The target is a HicB family antitoxin from a toxin-antitoxin system of Paenibacillus. The site spans a few beta strands, an acidic loop and a neighboring helix that mixes hydrophobic and charged side chains.

Target sequence: MEKDIDYYMSLPYTQRVNRVEDEDGAYFFAKIEELPGCHTDGNTAEEAIVELQQVMRDYLEVKLEMGASIPEPTGLPSGKFPLRLPKSLHAELQQMAAREEVSLNQLMVYILAKAAGSGSNEEAAALN

The binder is a helical miniprotein of 63 residues, starting from: SEEAKRVYRKLNQAFEEAGIHRKYLIALFMNFSDEQLAEMLEALEAGEVTAQDLEELAKRVMQ

In silico complex, binder last:
């Protein structure tokens, strides 16, 4: 229970700022990409980014008060994706994992890491 | 998304003019779809609801 506002503010969230032009003129829209609804606007990009910091604190306060989950930033993909396998391959991998006394997930991570690191990176990437 | 940004700006402007704390605007954007938020703006501009009505809605969704 040590994740307070200061914890989240220290994480490498992605700030985006865009100039927007509509029927009322031009302004700047700033947001935290990983935090849906965490955004504001300003007359300059600098003003919008500065205001975004306080908006982010208010956003986190609301989330914590509501007991809602707060997404954390990653600089990388999640590491999770669905994979569909032929039934026979799935069974074979399960047998291999059992023999090595590891989980299926651990075995697959090992195999994929080996393939991604063997030979040229282009050939290893193509094995997916 | 350009429309969603416009909706945010207009509602934010209305909340600032009414002296309503930003956290209530944030709560609305957390809990309602872009379409629902656009409807709130439309109702506000038509005089059918006040900014204070939207503040009260935000307070209810925060409970």
């Amino acid at each position: 229970m040590e994740k307070d506002i200061d914890y989240y503010m220290s994480l490498p969230y992605t700030q985006r700022v865009n100039r927007v032009e509509d029927e009322d003129g031009a302004y700047f829209f700033a947001k935290i990409e990983e935090l849906p609804g965490c955004h504001t606007d300003g007359n300059t990009a600098e003003e919008a980014i500065v205001e975004l910091q306080q908006v982010m604190r208010d956003y986190l306060e609301v989330k914590l008060e509501m007991g809602a989950s707060i997404p954390e930033p990653t600089g990388l993909p999640s590491g999770k994706f669905p994979l569909r396998l032929p039934k026979s391959l799935h069974a074979e991998l399960q047998q291999m994992a059992a023999r090595e006394e590891v989980s299926l997930n651990q075995l697959m991570v090992y195999i994929l890491a080996k393939a991604a690191g063997s030979g040229s990176n282009e050939e290893a990437a193509a094995l997916n | 998304s350009e429309e969603a940004k416009r909706v945010y700006r207009k509602l934010n402007q209305a909340f600032e003019e009414a002296g309503i704390h930003r956290k209530y605007l944030i709560a609305l954007f957390m809990n309602f779809s872009d379409e629902q938020l656009a409807e709130m703006l439309e109702a506000l501009e038509a005089g059918e609801v006040t900014a204070q009505d939207l503040e009260e809605l935000a307070k209810r969704v925060m409970q």

At the outset, binder helix 1 lies against the target's strands and acidic loop, while helix 2 and the tip of helix 4 meet the target's helix. Every structure and outcome here is a computational prediction, and none comes from an assay. Edits always refer to the binder, and each round starts from the running best.

## Round 1: R9Y

R9Y, in helix 1, ranks worse than the starting design. Arg9 rests against the target's Tyr27 and Asp41, an aromatic and acidic pairing that suits a long, positive side chain. Tyrosine gives up that charge, but the variant has no reliable pose to show what follows.

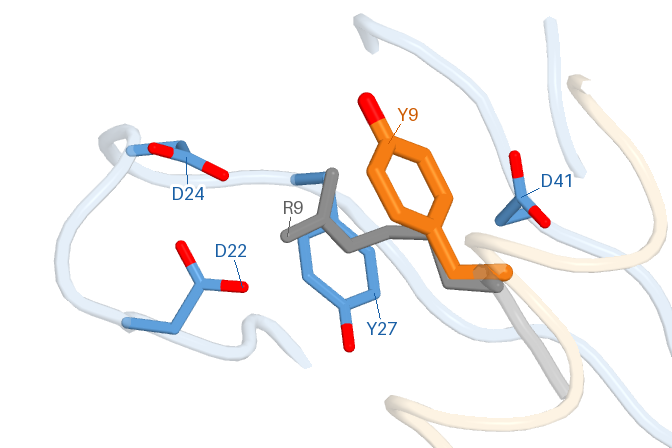
R9Y, with the old side chain in gray, the new one in orange and target residues Asp22, Asp24, Tyr27 and Asp41 in blue. Only one of the repeated predictions is pictured each time, with dashes for its possible hydrogen bonds; the text goes by what most predictions agree on, which may be fewer bonds.

## Round 2: R9N

With R9N, the design ranks far worse. Again the binder cannot be placed with confidence. Asparagine lacks both arginine's charge and its reach toward the target's Tyr27, which may be why it fares worse than tyrosine.

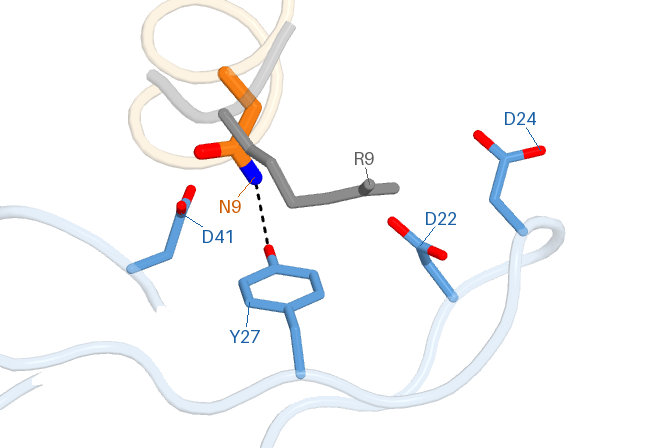
R9N near target residues Tyr27 and Asp41.

## Round 3: I26W

I26W, in helix 2, is expected to reduce affinity sharply. Ile26 sits against Asp58 and Tyr59 on the target's helix. Tryptophan may be too large for that space, though no dependable model of the complex confirms a clash.

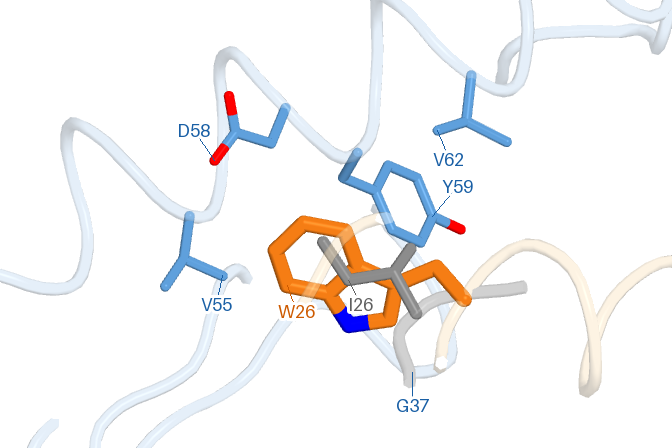
I26W facing target residues Asp58, Tyr59 and Val62.

## Round 4: M30Y

One turn along helix 2, M30Y also ranks far worse. Flexible Met30 fits among the target's Tyr59, Val62 and Lys63. The tyrosine variant's pose is uncertain, but a rigid ring with a polar tip plausibly fits less well. The starting design remains the running best.

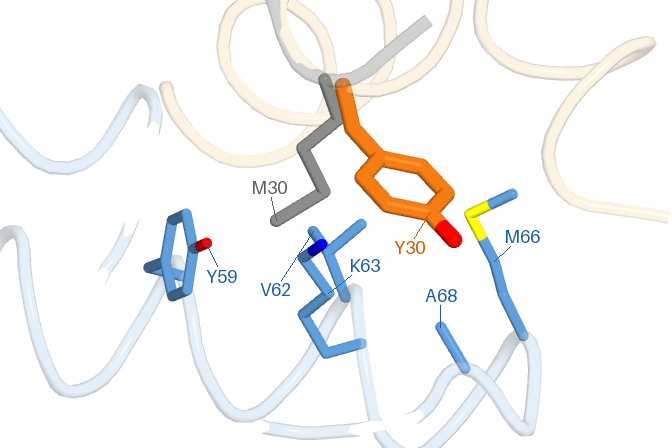
M30Y among target residues Tyr59, Val62 and Lys63.

## Round 5: K5Y

K5Y, in helix 1, ranks far better and becomes the running best. Lys5 leans on the target's Phe29. Tyrosine keeps that contact, extends to the target's Val20 and hydrogen-bonds to its Asn18. This fuller coverage of the strands seems to outweigh the loss of binder Tyr8's hydrogen bond to the backbone of target His39.

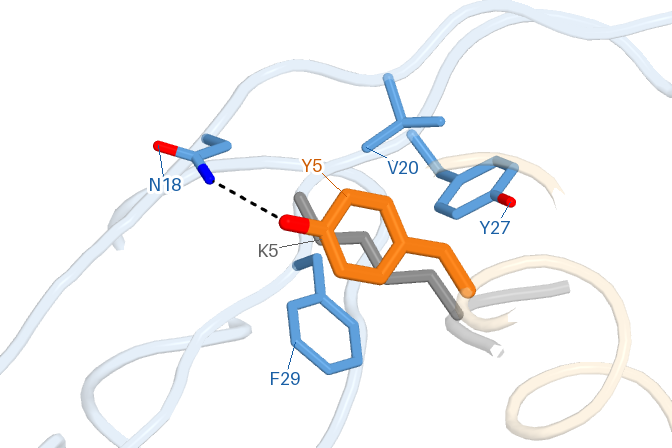
K5Y beside target residues Asn18, Val20 and Phe29.

## Round 6: Y5K + Y8H + R22P + M30I

Together, Y5K + Y8H + R22P + M30I rank far worse. Tyr5's added contacts disappear, His8 hydrogen-bonds to the target's His39, and Ile30 keeps methionine's partners. In helix 2, Pro22 forfeits arginine's salt bridges to the target's Glu51 and Asp58 and its packing against Val55. That is a likely cost, although this round cannot isolate it.

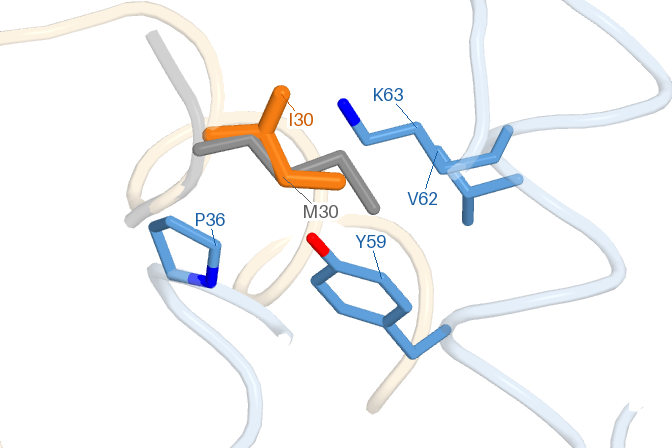
M30I with target residues Tyr59, Val62 and Lys63.

## Round 7: Y5K + R6K + H21D + M30I

Y5K + R6K + H21D + M30I ranks better, and all four edits carry forward. The contacts do not readily explain why. Lys5 gives up tyrosine's gains, Lys6 loses arginine's salt bridges to the target's Glu23 and Asp24, and Asp21, in a loop, makes no lasting contact. Ile30 touches the same residues as methionine. One visible gain is binder Lys23, which now meets the target's Val62 and pairs with its Glu65.

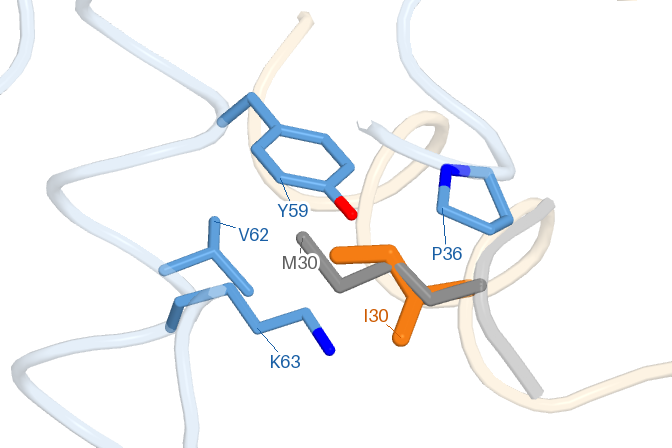
M30I alongside target residues Pro36, Tyr59, Val62 and Lys63.

## Round 8: N12K

N12K, in helix 1, ranks worse and is dropped. Asn12 only grazes the target's Asp41, whereas lysine forms salt bridges with Asp41 and Glu51 and hydrogen bonds to Thr40 and the Asp41 backbone. Binder Phe29 loses contact with target Gly37, but on balance the contacts would suggest a gain. New polar interactions do not always repay the cost of shedding water.

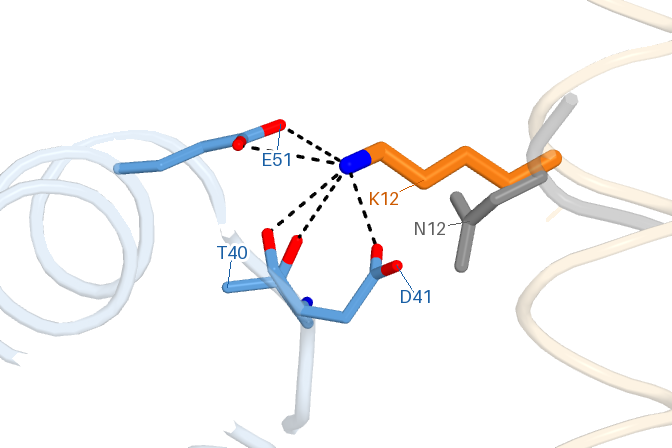
N12K near target residues Thr40, Asp41 and Glu51.

## Round 9: E2N + K6R + Y8A + N12K

E2N + K6R + Y8A + N12K, all in helix 1, is expected to enhance affinity and becomes the running best. Asn2 settles against the target's Val20 and removes a negative charge near the acidic loop. Arg6 regains its salt bridges to the target's Glu23 and Asp24, and Lys12 pairs with Asp41 and Glu51. Ala8 largely gives up tyrosine's packing on target Phe29 and His39.

N12K ranks worse alone, so either the other edits outweigh it or they change how it fits.

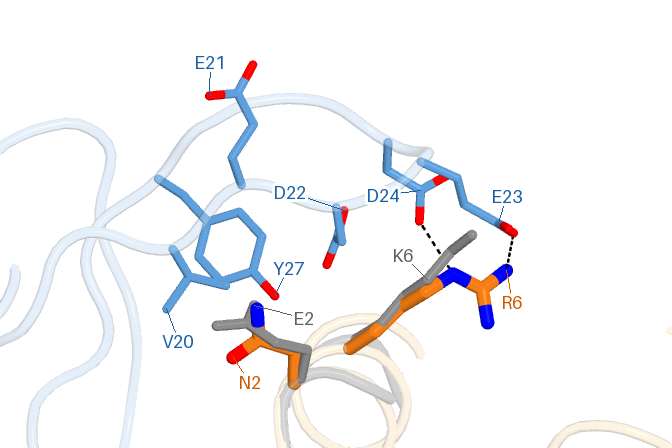
K6R and E2N along target residues Val20, Asp22, Glu23 and Asp24.

## Round 10: A8V

A8V leaves the ranking about the same, so alanine stays. Valine reaches the target's Phe29 and His39, where alanine only brushes His39. Extra packing here apparently adds little.

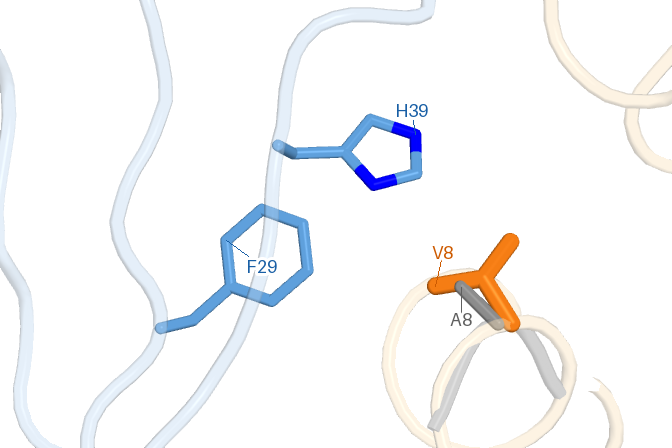
A8V beside target residues Phe29 and His39.

## Round 11: A8G + R9I + K10R + K12Q

The design ranks far worse with A8G + R9I + K10R + K12Q. Ile9 keeps arginine's packing partners but loses its salt bridge to the target's Asp41, and Gln12 loses lysine's bridges to Asp41 and Glu51. Arg10 gains one to target Asp24. Removing positive charge near Asp41 probably hurts, and Gly8, which has no steady contact, may also loosen helix 1.

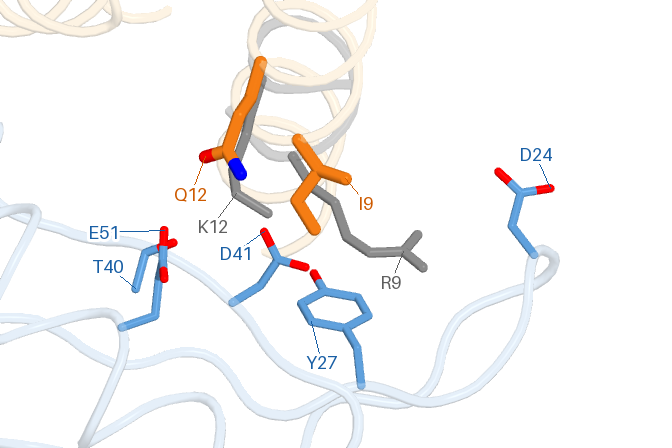
R9I and K12Q near target residues Tyr27, Asp41 and Glu51.

## Round 12: F29N + Q36E + A46S + E55K

F29N + Q36E + A46S + E55K ranks about level with the running best and is not kept. In helix 2, Asn29 retains phenylalanine's contact with the target's Gly37 but loses His39. The other edits lie in helices 3 and 4 and do not engage the target. The ring at binder position 29 looks dispensable.

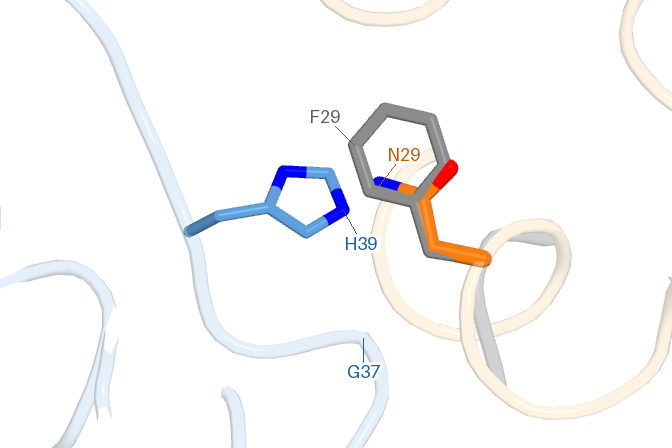
F29N beside target residues Gly37 and His39.

## Round 13: A8F + R22P + K23R + F29N

A8F + R22P + K23R + F29N is expected to reduce affinity. Phe8 packs against the target's His39, Asn29 hydrogen-bonds to His39 and the Gly37 backbone, and Arg23 forms salt bridges with target Glu61 and Glu65. Against these gains, Pro22 loses arginine's hold on target Val55 and Asp58. As in round 6, proline is a plausible but unproven cause.

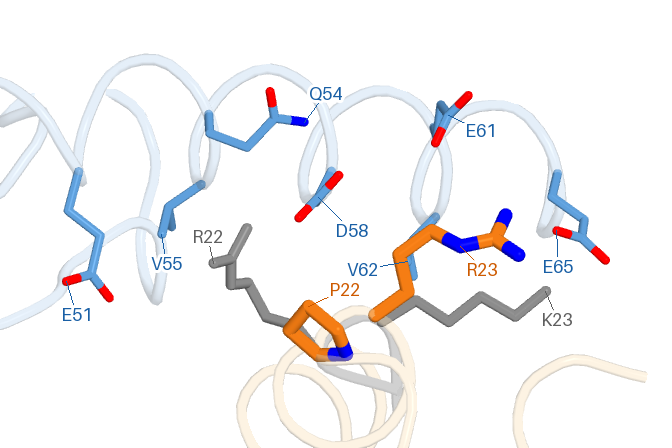
K23R and R22P along target residues Val55, Asp58, Glu61 and Glu65.

## Round 14: K12M + F29W + I30E + M62Y

K12M + F29W + I30E + M62Y ranks far worse. No trustworthy pose emerges, so only the old contacts offer clues. Methionine cannot keep Lys12's salt bridges, and Glu30 puts a charge where isoleucine meets the target's Tyr59 and Val62. Bulkier side chains at binder positions 29 and 62 may add strain.

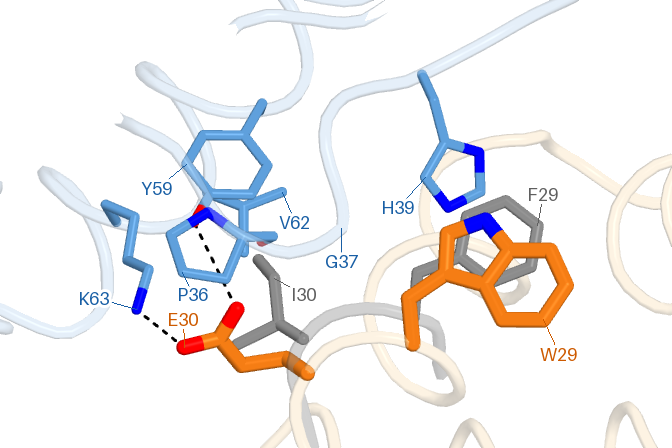
I30E and F29W near target residues Gly37, His39, Tyr59 and Val62.

## Round 15: A8S

With A8S, predicted affinity is essentially unchanged, and the running best stands. Serine only skims the target's Phe29 and His39. Alanine, valine and serine all rank alike, suggesting that position 8 accepts a range of small side chains.

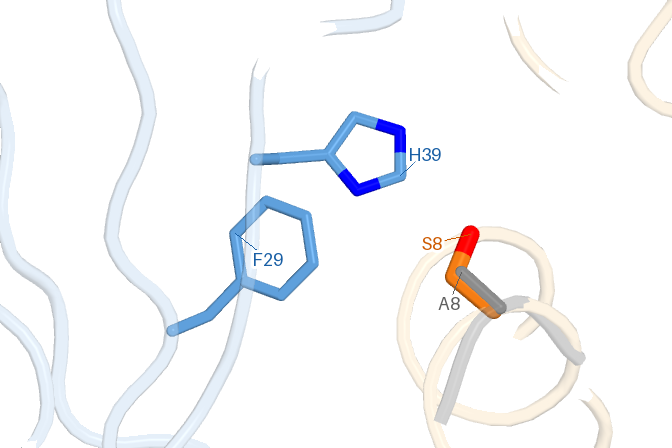
A8S next to target residues Phe29 and His39.

## Round 16: F29Y

F29Y also ranks about the same, so phenylalanine stays. Either ring lies against the target's Gly37 and His39, and the added hydroxyl finds no new partner on the target.

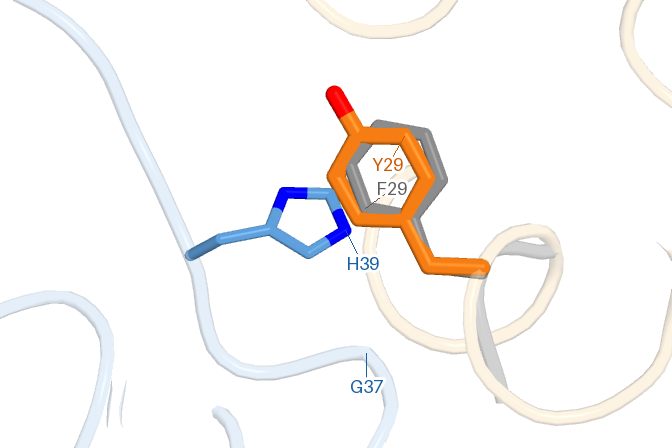
F29Y with target residues Gly37 and His39.

## Round 17: K5E + R9M + R22N + A27F

K5E + R9M + R22N + A27F is expected to reduce affinity greatly. Glu5 and Met9 preserve the old packing, and Phe27 gains contact with the target's Val62 and Met66. However, salt bridges vanish from position 9 to target Asp41, from position 22 to Asp58, and from the unedited Arg6 to the acidic loop. Losing so much positive charge against an acidic surface is the likely problem.

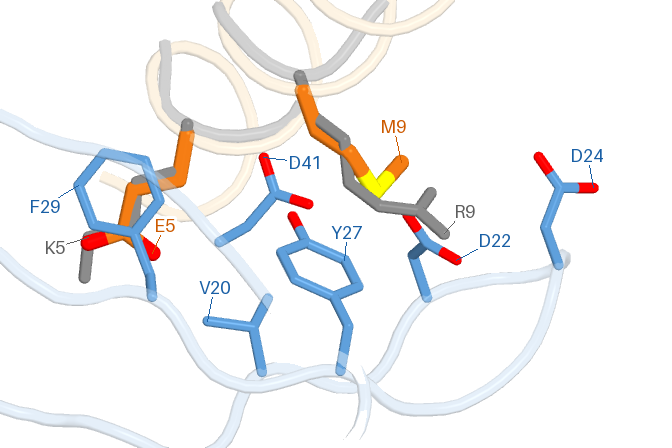
R9M and K5E near target residues Tyr27, Phe29 and Asp41.

## Round 18: K5W + R22H + A27M + M62F

The combination K5W + R22H + A27M + M62F ranks worse. Trp5 covers the target's Asn18, Val20 and Phe29, much as tyrosine does but without the hydrogen bond. Met27 meets target Val62, while Phe62 trades that residue for Glu65. His22 still touches target Val55 but loses the Asp58 salt bridge, which may outweigh the added packing.

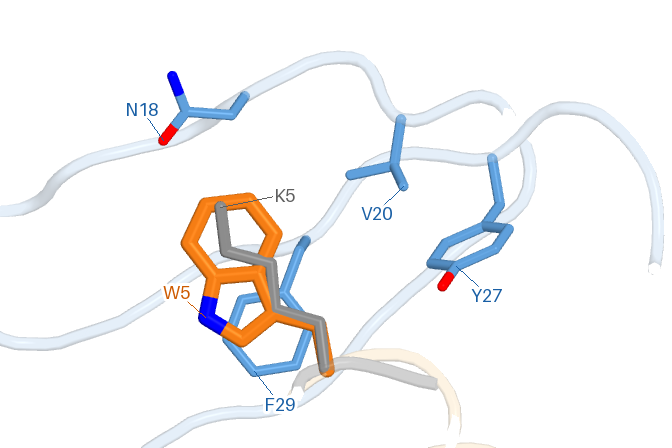
K5W beside target residues Asn18, Val20 and Phe29.

## Round 19: N2Y + R6H + F29S + M62F

N2Y + R6H + F29S + M62F likewise ranks worse. Tyr2 adds hydrogen bonds to the backbone of the target's Glu21 and Asp22, but His6 replaces arginine's salt bridges to the acidic loop with hydrogen bonds. Ser29 scarcely reaches target Gly37 and His39, and Phe62 swaps target Met66 for Glu65. Any of these changes could contribute.

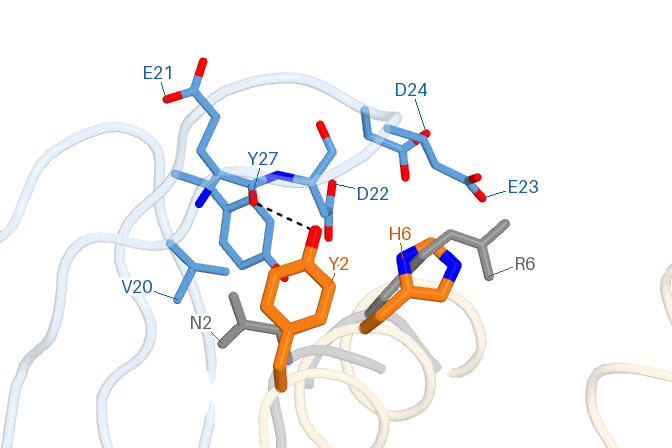
R6H and N2Y along target residues Glu21, Asp22, Glu23 and Asp24.

## What this target wants

The best design overall comes from round 9. It carries E2N + Y8A + N12K + H21D + M30I relative to the start and ranks far better, with a confidently predicted interface.

Its sequence: SNEAKRVARKLKQAFEEAGIDRKYLIALFINFSDEQLAEMLEALEAGEVTAQDLEELAKRVMQ

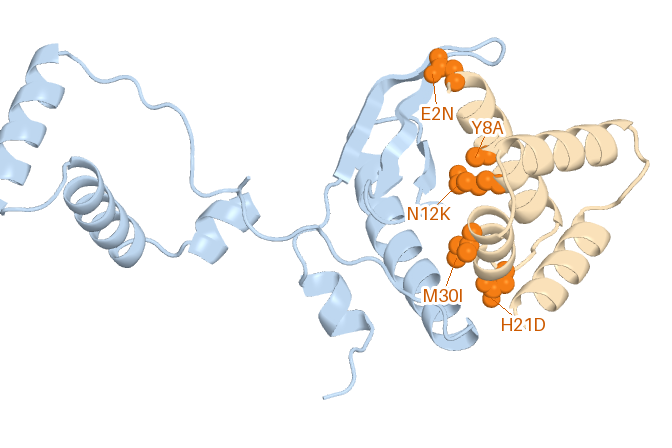
The final complex, with the target in pale blue, the binder in pale orange and side chains that differ from the start as orange spheres.

The predictions favor long, positive side chains facing the target's acidic residues. Binder Arg6 pairs with Glu23 and Asp24, Arg9 with Asp41, and Arg22 with Asp58. The evidence is clearest for Arg9, where both single replacements rank lower. Every variant lacking Arg22 also ranks lower, though always with other edits present. Lys12 reaches target Asp41 and Glu51, but its value seems to depend on its surroundings.

Against the target's helix, the predictions favor medium-sized, nonaromatic hydrophobic residues: binder Ile26, Ile30 and Met62 together cover Tyr59, Val62 and Met66. On the strands, tyrosine at binder position 5 gives a large predicted gain on its own, although the best design has lysine there. Position 8 is content with alanine, serine or valine, and position 29 with phenylalanine or tyrosine.

The predictions disfavor bulky rings at positions 26 and 30 and the broad removal of positive charge. Proline at 22, glutamate at 30 and glycine at 8 are also suspect, though they appear only in combinations. Added contacts alone are an unreliable guide to how a design ranks.